Redesigning a nanobody against a bacterial Ig-like domain

The target is an Ig-like domain-containing protein from Pseudomonadota, and the sequence used here may be a single domain of it.

Target sequence: MTNTVPVADGEIVTTPEDTAIGGELLTNDRDPDGDPLHIAGFTVGGQTYQPGDTARLPGVGALTVNRDGSYRFTPVADWNGTAPVVTYTVSDGNDGGTATALLVITVT

The binder is a nanobody (VHH) that starts as: DVQLQASGGGSVQAGGSLRLSCVASQNIDRFLILGWYRQVPGSQRERVALIALDEIFYAGSVEGRFTISRDNAKNSIYLQMNNLKPEDSAVYYCRARTPGDYWGQGTQVTVSS

A model of the two together, with the target as the first chain:
């Protein structure tokens, strides 16, 4: 199989105030060659994190994005708004096989 | 229920410039992500440029040459394309995202060498 760059489209998700939300980032991203995909890192609030790290966003909440594409965001109490944009890197494990996508989390 | 109308495409020689416009039927403040994509026949659409909240992202192949912008008063999104290359030839689509997902009709850009 030849190396083909993953197609990453990103997600927008919404959760009610005081309600943690989780999901799977890799189900919407496509690798045309069918290679397994993983998260290589994420950036939020101006800082870059490794998969599995928890980004703590003052006044907003806490976000963990895992290598397998799972994530969880826990908003701070009594807050509504939009979290800083999350940029995550999807990799198919091959040289040059990465793409960047966005996760936008809104709390209503 | 949201309509996006893209325009501004055309033919230009390599090194030239074009400005694409996309007018929305509703206030664009409501959208979380606004952007431009392009597609060459036989390929998937590829992301060109996005505005997500107050952050702007470009594909590496266009960074430094293309500029995305918005004008909320005119409900419009723009793509200024400078130093165009033949590989930029494609149909360009605007997209607006909230939990809903809306696409404009394409506008053809053709760059001849």
């Amino acid at each position: 199989m030849t190396n083909t760059v993953p197609v990453a489209d990103g997600e927008i998700v919404t959760t009610p105030e005081d309600t943690a939300i989780g999901g799977e980032l890799l189900t919407n991203d496509r690798d045309p060659d069918g290679d397994p995909l993983h998260i290589a890192g994420f950036t939020v609030g101006g800082q870059t994190y490794q998969p599995g790290d928890t980004a703590r966003l003052p006044g907003v909440g806490a976000l963990t994005v895992n290598r397998d594409g799972s994530y969880r965001f826990t908003p701070v109490a009594d807050w509504n708004g939009t979290a800083p944009v999350v940029t995550y890197t999807v990799s198919d494990g091959n040289d040059g096989g990465t793409a960047t996508a966005l996760l936008v989390i809104t709390v209503t | 229920d949201v309509q996006l109308q893209a325009s501004g495409g055309g033919s230009v020689q390599a090194g030239g410039s074009l400005r694409l416009s996309c007018v929305a039927s509703q206030n664009i403040d409501r959208f979380l992500i606004l952007g431009w994509y392009r597609q060459v026949p036989g390929s998937q659409r590829e992301r060109v440029a996005l505005i997500a909240l107050d952050e702007i992202f470009y594909a590496g192949s266009v960074e430094g040459r293309f500029t995305i912008s918005r004008d909320n008063a005119k409900n419009s999104i723009y793509l200024q394309m400078n130093n165009l290359k033949p590989e930029d030839s494609a149909v360009y689509y605007c997209r607006a995202r909230t939990p809903g997902d809306y696409w404009g009709q394409g506008t053809q850009v053709t760059v001849s060498s």

The site spans target strands carrying I12, T87, T100, A101, L102 and V104, along with loop residues including V7, A8, D9, G10 and V85. Numbering is sequential along each chain and follows no antibody scheme.

Initially, the binder's CDR1 loop rests L32 and I33 on target I12 and V104, its CDR2 covers target V85 and L102, and R95 in CDR3 forms a salt bridge with target D9. Each candidate mutates the template, meaning the best design so far. All structures and outcomes here are computed predictions about the interface, with nothing measured.

1. Q: What do E55->A, F57->G and Y58->V do in CDR2? A: Predicted affinity is about the same, so the starting design remains the template. Removing the F57 ring gives up packing on target V85 and L102. As the pose shifts, however, A55 reaches target V85, the V58 backbone hydrogen-bonds to target T100, and binder I33 and R97 engage target G10. The gains and losses may cancel.

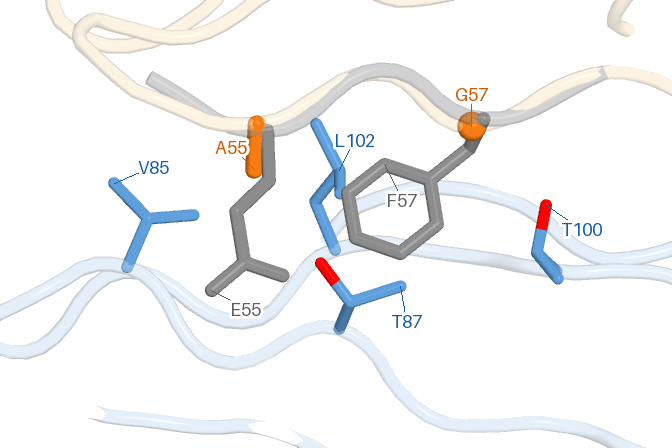
F57->G and E55->A near target V85, T87, T100 and L102, with the old binder overlaid on the new pose (old side chains gray, new orange, target blue). Only one of the repeated predictions is pictured each time, with dashes for its possible hydrogen bonds; the description keeps to bonds found in a majority of the models.

2. Q: What if F57->G comes with L53->Y and, in CDR3, T98->S? A: Predicted affinity increases, and this becomes the template. Y53 gives up leucine's contacts with target T82 and V85, G57 only grazes the target, and S98, like the threonine before it, brushes target I12. The binder settles differently, bringing its I33, Y37 and E46 onto target G10, D9 and V7, respectively. That repositioning may explain the gain, though no single mutation can claim it.

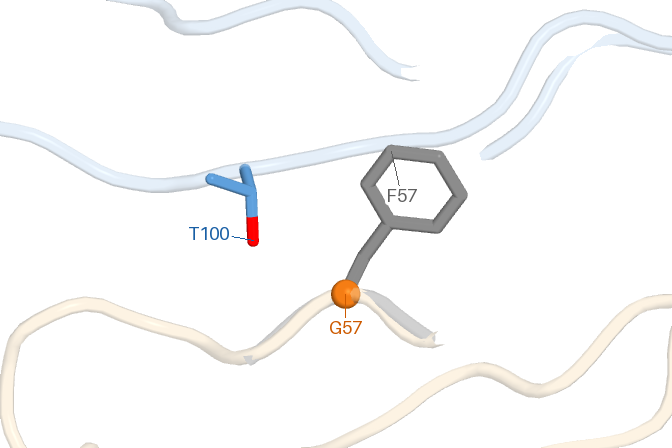
F57->G beside target T100, with the old binder overlaid on the new pose.

3. Q: How do R30->D, E55->D and R97->M fare? A: Predicted affinity decreases sharply, and no reliable pose emerges. In the template, R30 has no steady contact, E55 touches target V85 and hydrogen-bonds to target T87, and R97 lies on target I12 while bonding to the target's G10 backbone. Methionine's side chain cannot donate that bond, and the extra net negative charge may sit poorly against an acidic target.

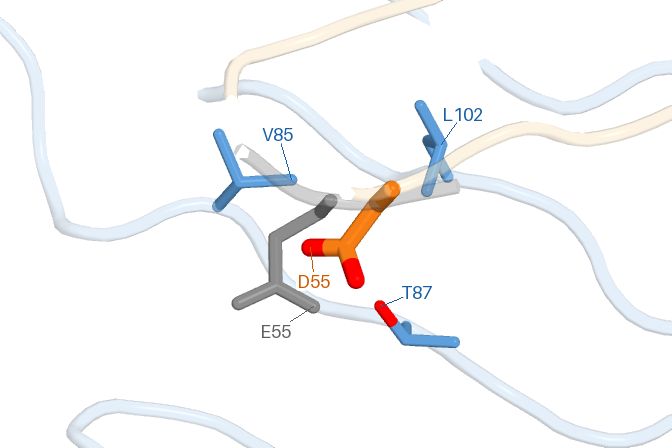
E55->D with target V85, T87 and L102.

4. Q: What about I33->Y, Y58->L and S98->Y? A: This candidate is expected to be a much weaker binder and cannot be placed with confidence. The template's I33 nestles against target G10, I12 and V104, where tyrosine may be too large. Binder Y58 holds target T100 through its backbone and S98 is peripheral, so position 33 is a plausible but unproven cause.

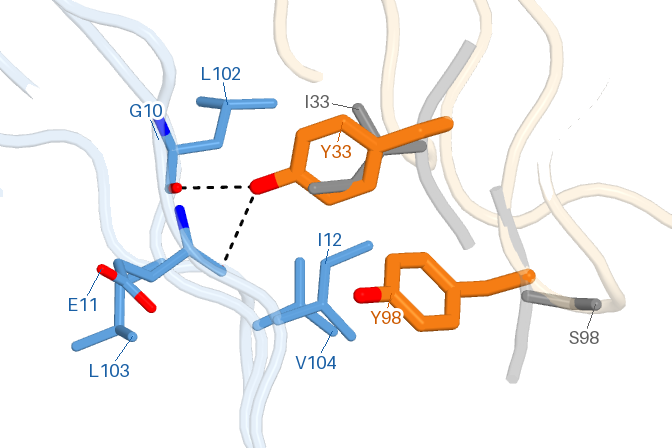
I33->Y and S98->Y near target G10, I12, L102 and V104.

5. Q: How does the interface respond to I33->M and A52->V? A: The pair is predicted to be very harmful, leaving the pose uncertain. Both positions stay hydrophobic but change shape. Flexible methionine replaces the branched side chain lying on target I12 and V104, and valine adds bulk where alanine meets target V85. Either could spoil a close fit.

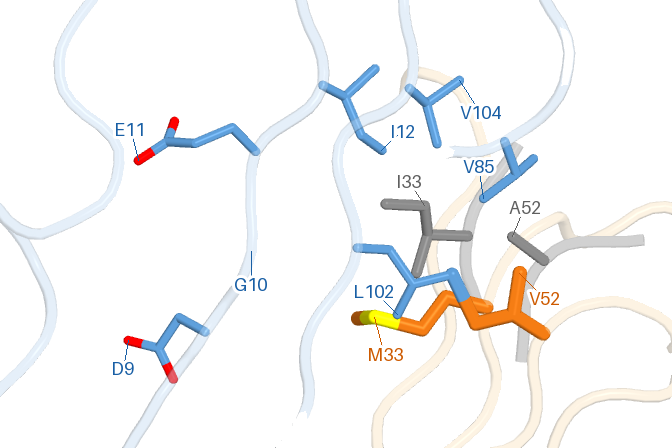
I33->M and A52->V among target G10, I12, V85 and V104.

6. Q: What follows from I33->E and E55->T? A: Predicted affinity falls steeply, with no dependable model of the complex. Glutamate puts a charge where I33 covers target I12 and V104, and burying charge against hydrocarbon is usually costly. The shorter threonine may also miss the hydrogen bond that E55 makes to target T87.

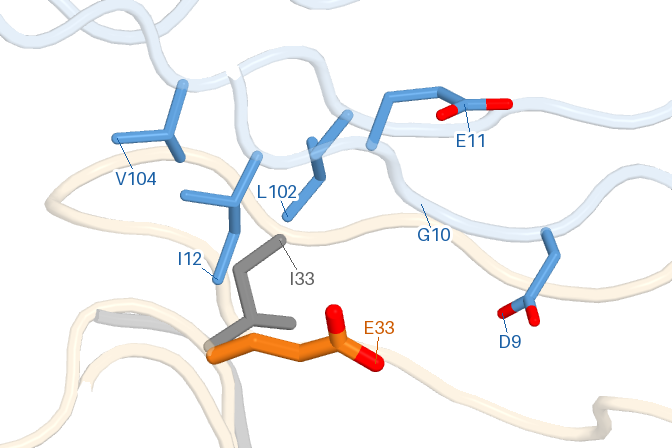
I33->E near target D9, G10, I12 and V104, with the candidate overlaid on the template's pose.

7. Q: What happens with Y53->K and E55->A? A: The combination is predicted to be helpful and becomes the template. Neither residue at position 53 makes steady contact. A55 still rests on target V85 but lacks the hydrogen bond to target T87, and binder E46 leaves target V7. These contacts do not explain the gain. One possibility is that a more positive binder better suits the acidic target.

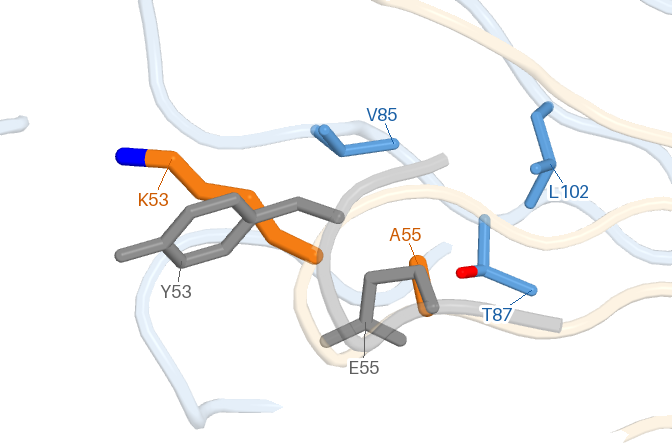
E55->A and Y53->K with target V85, T87 and L102.

8. Q: How does I33->Y fare alongside A55->L? A: Much weaker binding is predicted, and the pose is unresolved. Both mutations enlarge side chains that already touch the target, I33 at target G10, I12 and V104, and A55 at target V85. Crowding is a reasonable guess, consistent with the other Y33 design, candidate 4.

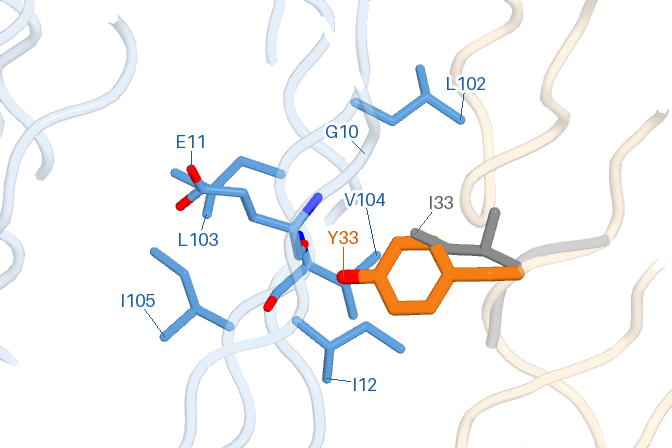
I33->Y near target G10, I12, L102 and V104, with the candidate overlaid on the template's pose.

9. Q: What do A52->I and A59->W bring to CDR2? A: They bring a large decrease in predicted affinity and no trustworthy pose. In the template, A52 sits against target V85 and A59 skims target A99. There may be too little room for a large side chain at one or both positions.

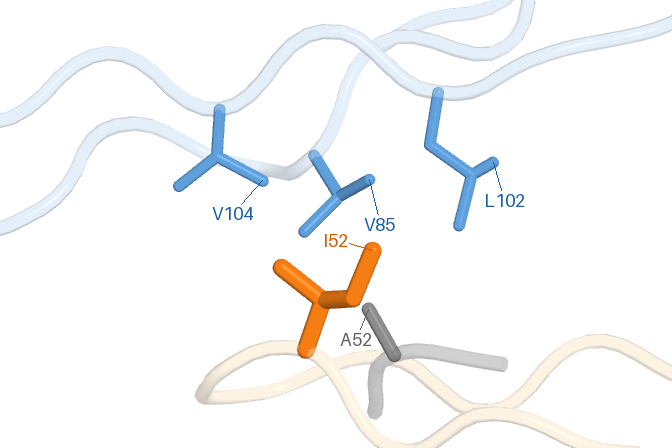
A52->I beside target V85, L102 and V104.

10. Q: What is the effect of L50->F and I51->V? A: Predicted affinity decreases. F50 keeps leucine's contact with target L102, while V51 loses a faint one there. The pose shifts, adding contacts such as binder Q44 on target V7, but binder I33 leaves target G10 and binder Y37 loses its packing and hydrogen bond with target D9. The ring may be nudging the binder away from that loop.

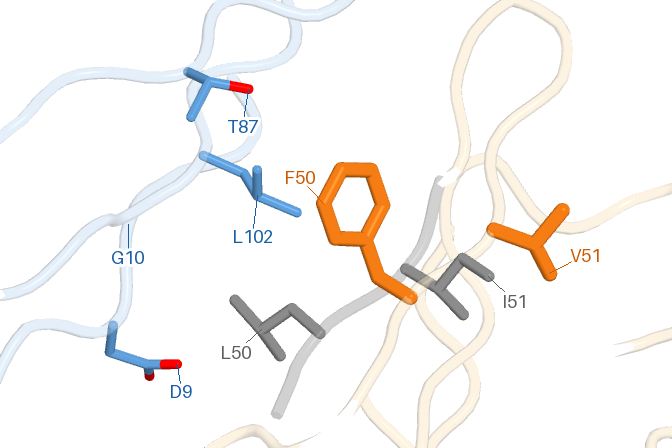
L50->F and I51->V with target D9, G10, T87 and L102.

11. Q: What about I33->F with G57->T? A: The candidate is expected to bind far more weakly, and its placement is unreliable. Phenylalanine keeps position 33 hydrophobic, but a flat ring may not fit target I12 and V104 as isoleucine does. Threonine also adds a branched side chain where G57 skirts target T100 and L102. The two effects cannot be separated.

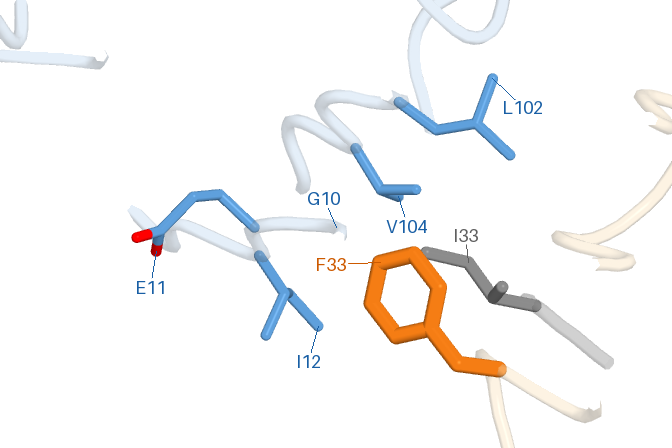
I33->F near target G10, I12, L102 and V104.

12. Q: What does L50->D do alone? A: It is expected to make a stronger binder and joins the template. Aspartate retains the contact with target L102, and binder R47 gains packing on target D9. Yet D50 also lies close to that same target aspartate, which should repel it, so the contacts explain the result poorly. Binder R47 and R95 might offset the repulsion.

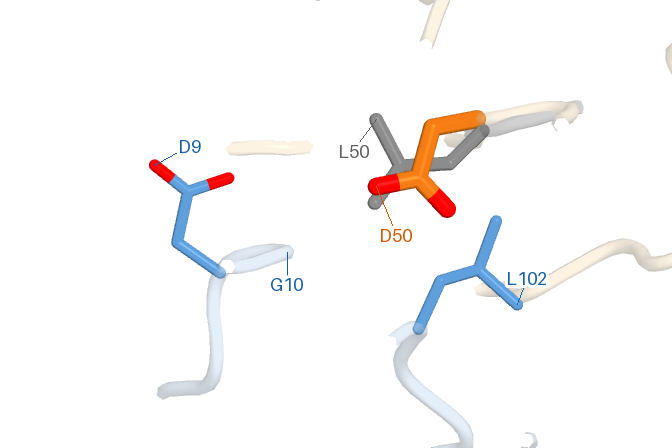
L50->D beside target D9, G10 and L102.

13. Q: How does G57->Y fare by itself? A: It is predicted to be very harmful. Glycine only brushes target T100, A101 and L102, whereas tyrosine presses on target T100 and the pose shifts. Binder Y37 and R47 lose their packing on target D9, and a new salt bridge to it from binder R97 does not compensate. The ring probably prevents the seating that glycine allows.

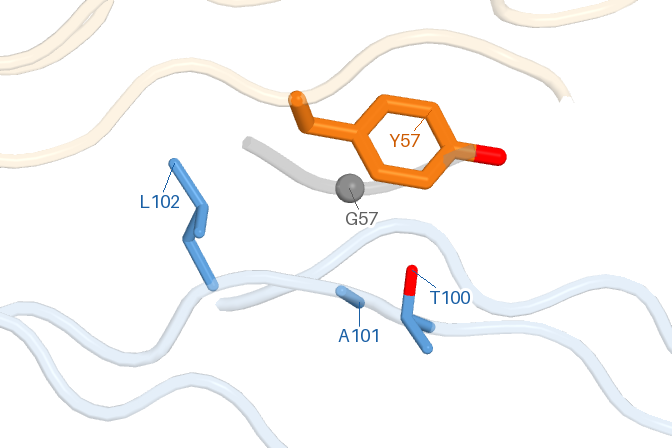
G57->Y with target T100, A101 and L102.

14. Q: What if A55->E accompanies G57->Y? A: Predicted affinity again drops far below the template's. E55 touches target V85 as alanine does, and Y57 leans on target T100. Binder Y37 and R47 once more stop packing on target D9 while binder R97 gains the salt bridge. The repeated pattern suggests that tyrosine accounts for much of the loss.

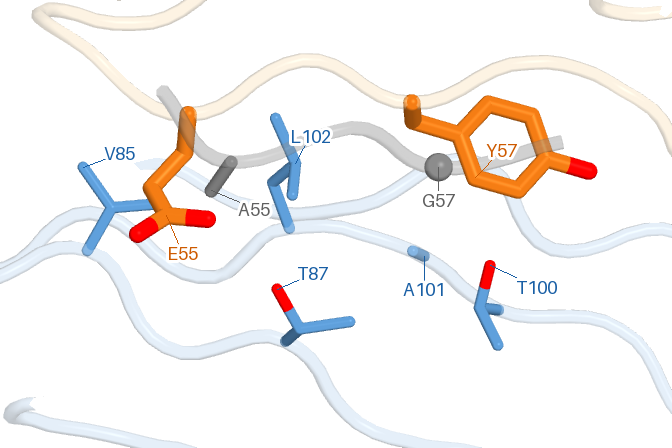
A55->E and G57->Y near target V85, T87, T100 and L102.

15. Q: And I33->M together with G57->Y? A: This too is expected to be a much weaker binder. M33 reaches target I12 but loses isoleucine's contacts with target G10 and V104. Y57 lies on target T100, while binder Y37 and D50 lose their packing on target D9 and L102, respectively. Methionine looks like a poorer fit, but G57->Y alone already gives a large predicted loss.

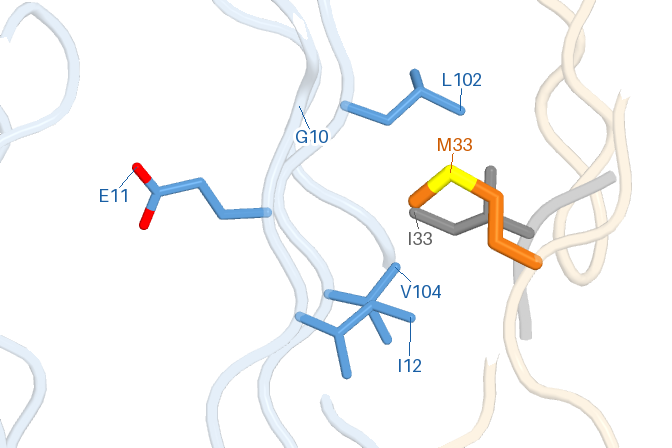
I33->M among target G10, I12, L102 and V104.

16. Q: What comes of D50->Y, I51->F and A52->V? A: Predicted affinity decreases greatly, with no convincing pose. Three consecutive binder residues grow where the template meets target L102 and V85, which may overfill the space. Larger residues at positions 50 and 52 also feature in candidates 5, 9 and 10, though never alone.

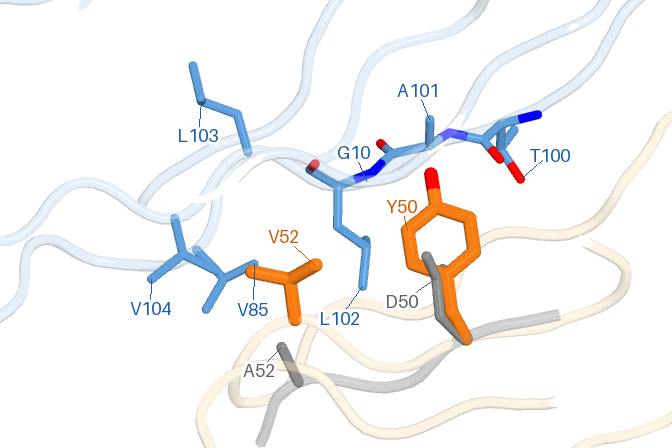
A52->V and D50->Y near target G10, V85, L102 and V104, with the candidate overlaid on the template's pose.

17. Q: What does L32->W do in CDR1? A: This single mutation is predicted to be strongly harmful. Leucine spans target I12 and V104, whereas tryptophan trades target I12 for target T82. Binder R47 also loses its packing on target D9. New contacts from binder R97 and S98 fail to compensate, suggesting that leucine's compact shape better matches this patch.

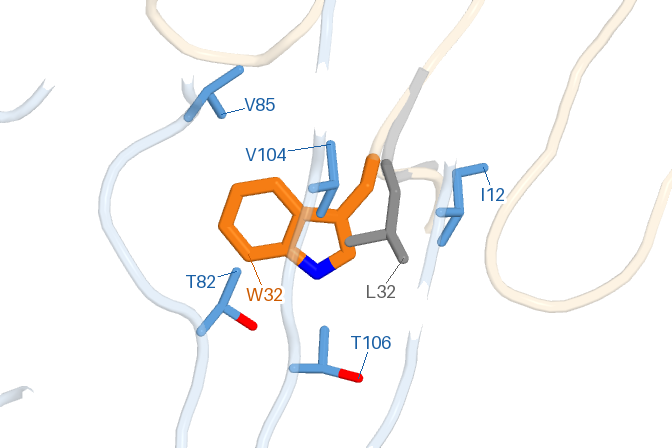
L32->W with target I12, T82, V85, V104 and T106.

18. Q: How do Y58->V and P99->M turn out? A: Predicted affinity increases, and both enter the template. V58 keeps tyrosine's hydrogen bonds to target T100, because they come from the binder's backbone and need no ring. Position 99, in CDR3, has no steady contact before or after. The contacts leave the gain unexplained, although valine's preference for strand conformations, or a freer loop without proline, could contribute.

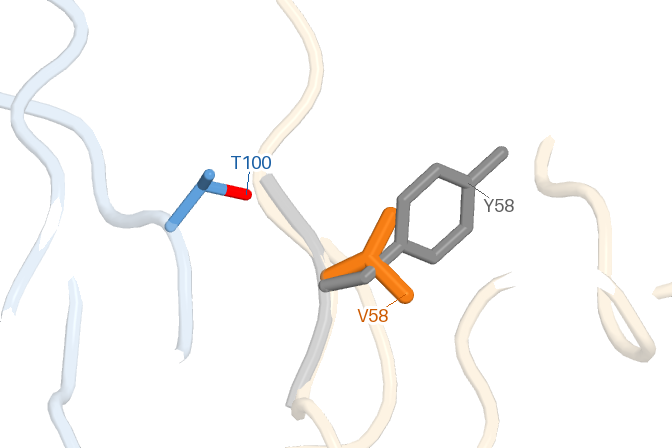
Y58->V beside target T100.

19. Q: What results from A52->P and I56->L? A: A much weaker binder is predicted. P52 adds target L102 to alanine's contact with target V85, while L56 loses isoleucine's light contacts. The pose shifts, pulling binder I33, R47 and A55 off target G10, A101 and V85, respectively. Proline's rigid backbone may distort CDR2, though I56->L could share responsibility.

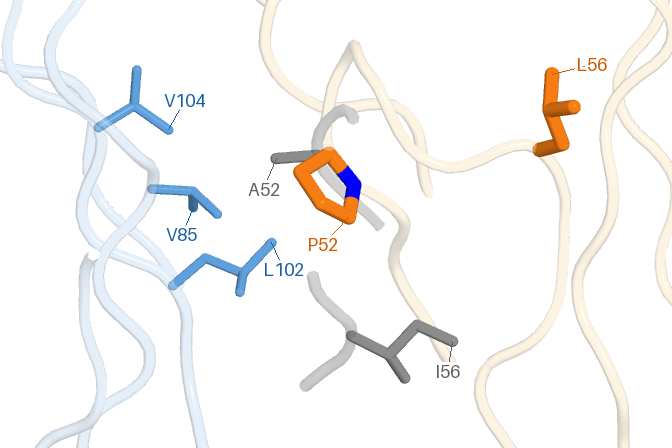
A52->P and I56->L near target V85, L102 and V104.

The best design overall is candidate 18, with predicted affinity far above that of the start. It carries L50->D, L53->K, E55->A, F57->G, Y58->V, T98->S and P99->M, and its interface is modelled with confidence.

Final sequence: DVQLQASGGGSVQAGGSLRLSCVASQNIDRFLILGWYRQVPGSQRERVADIAKDAIGVAGSVEGRFTISRDNAKNSIYLQMNNLKPEDSAVYYCRARSMGDYWGQGTQVTVSS

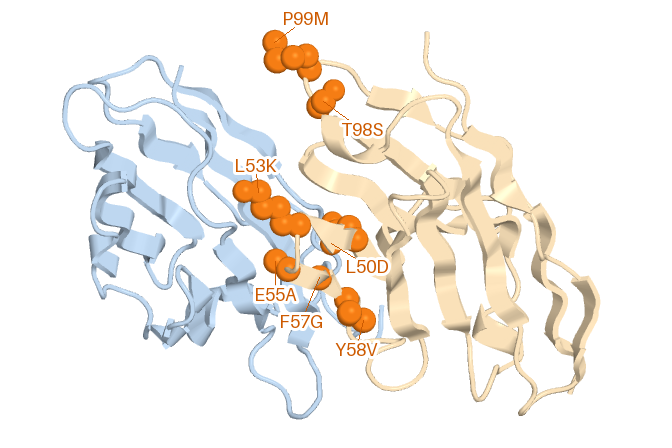
The whole final complex, with the target pale blue, the binder pale orange and side chains that differ from the start as orange spheres.

What does this target want from a binder? On the hydrophobic patch at target I12 and V104, the predictions favor the medium, branched side chains of binder L32 and I33. Around the target's A8 to G10 loop they favor polar partners: binder Y37 hydrogen-bonds to target D9, binder R95 forms a salt bridge with it, and binder R47 and R97 bond to the target backbone.

In CDR2, the predictions favor small residues: binder A52 and A55 against target V85, binder D50 against target L102, and binder G57 beside V58, whose backbone pairs with target T100. Aspartate is preferred to leucine at position 50 despite the like charge nearby.

The main thing they disfavor is added bulk, most clearly tryptophan at binder position 32 and tyrosine at 57. Every candidate that replaces binder I33 or A52 is also predicted to bind much more weakly, though always with other mutations present. The favored design keeps those two residues and stays compact enough to reach the target's strands and its D9 loop together.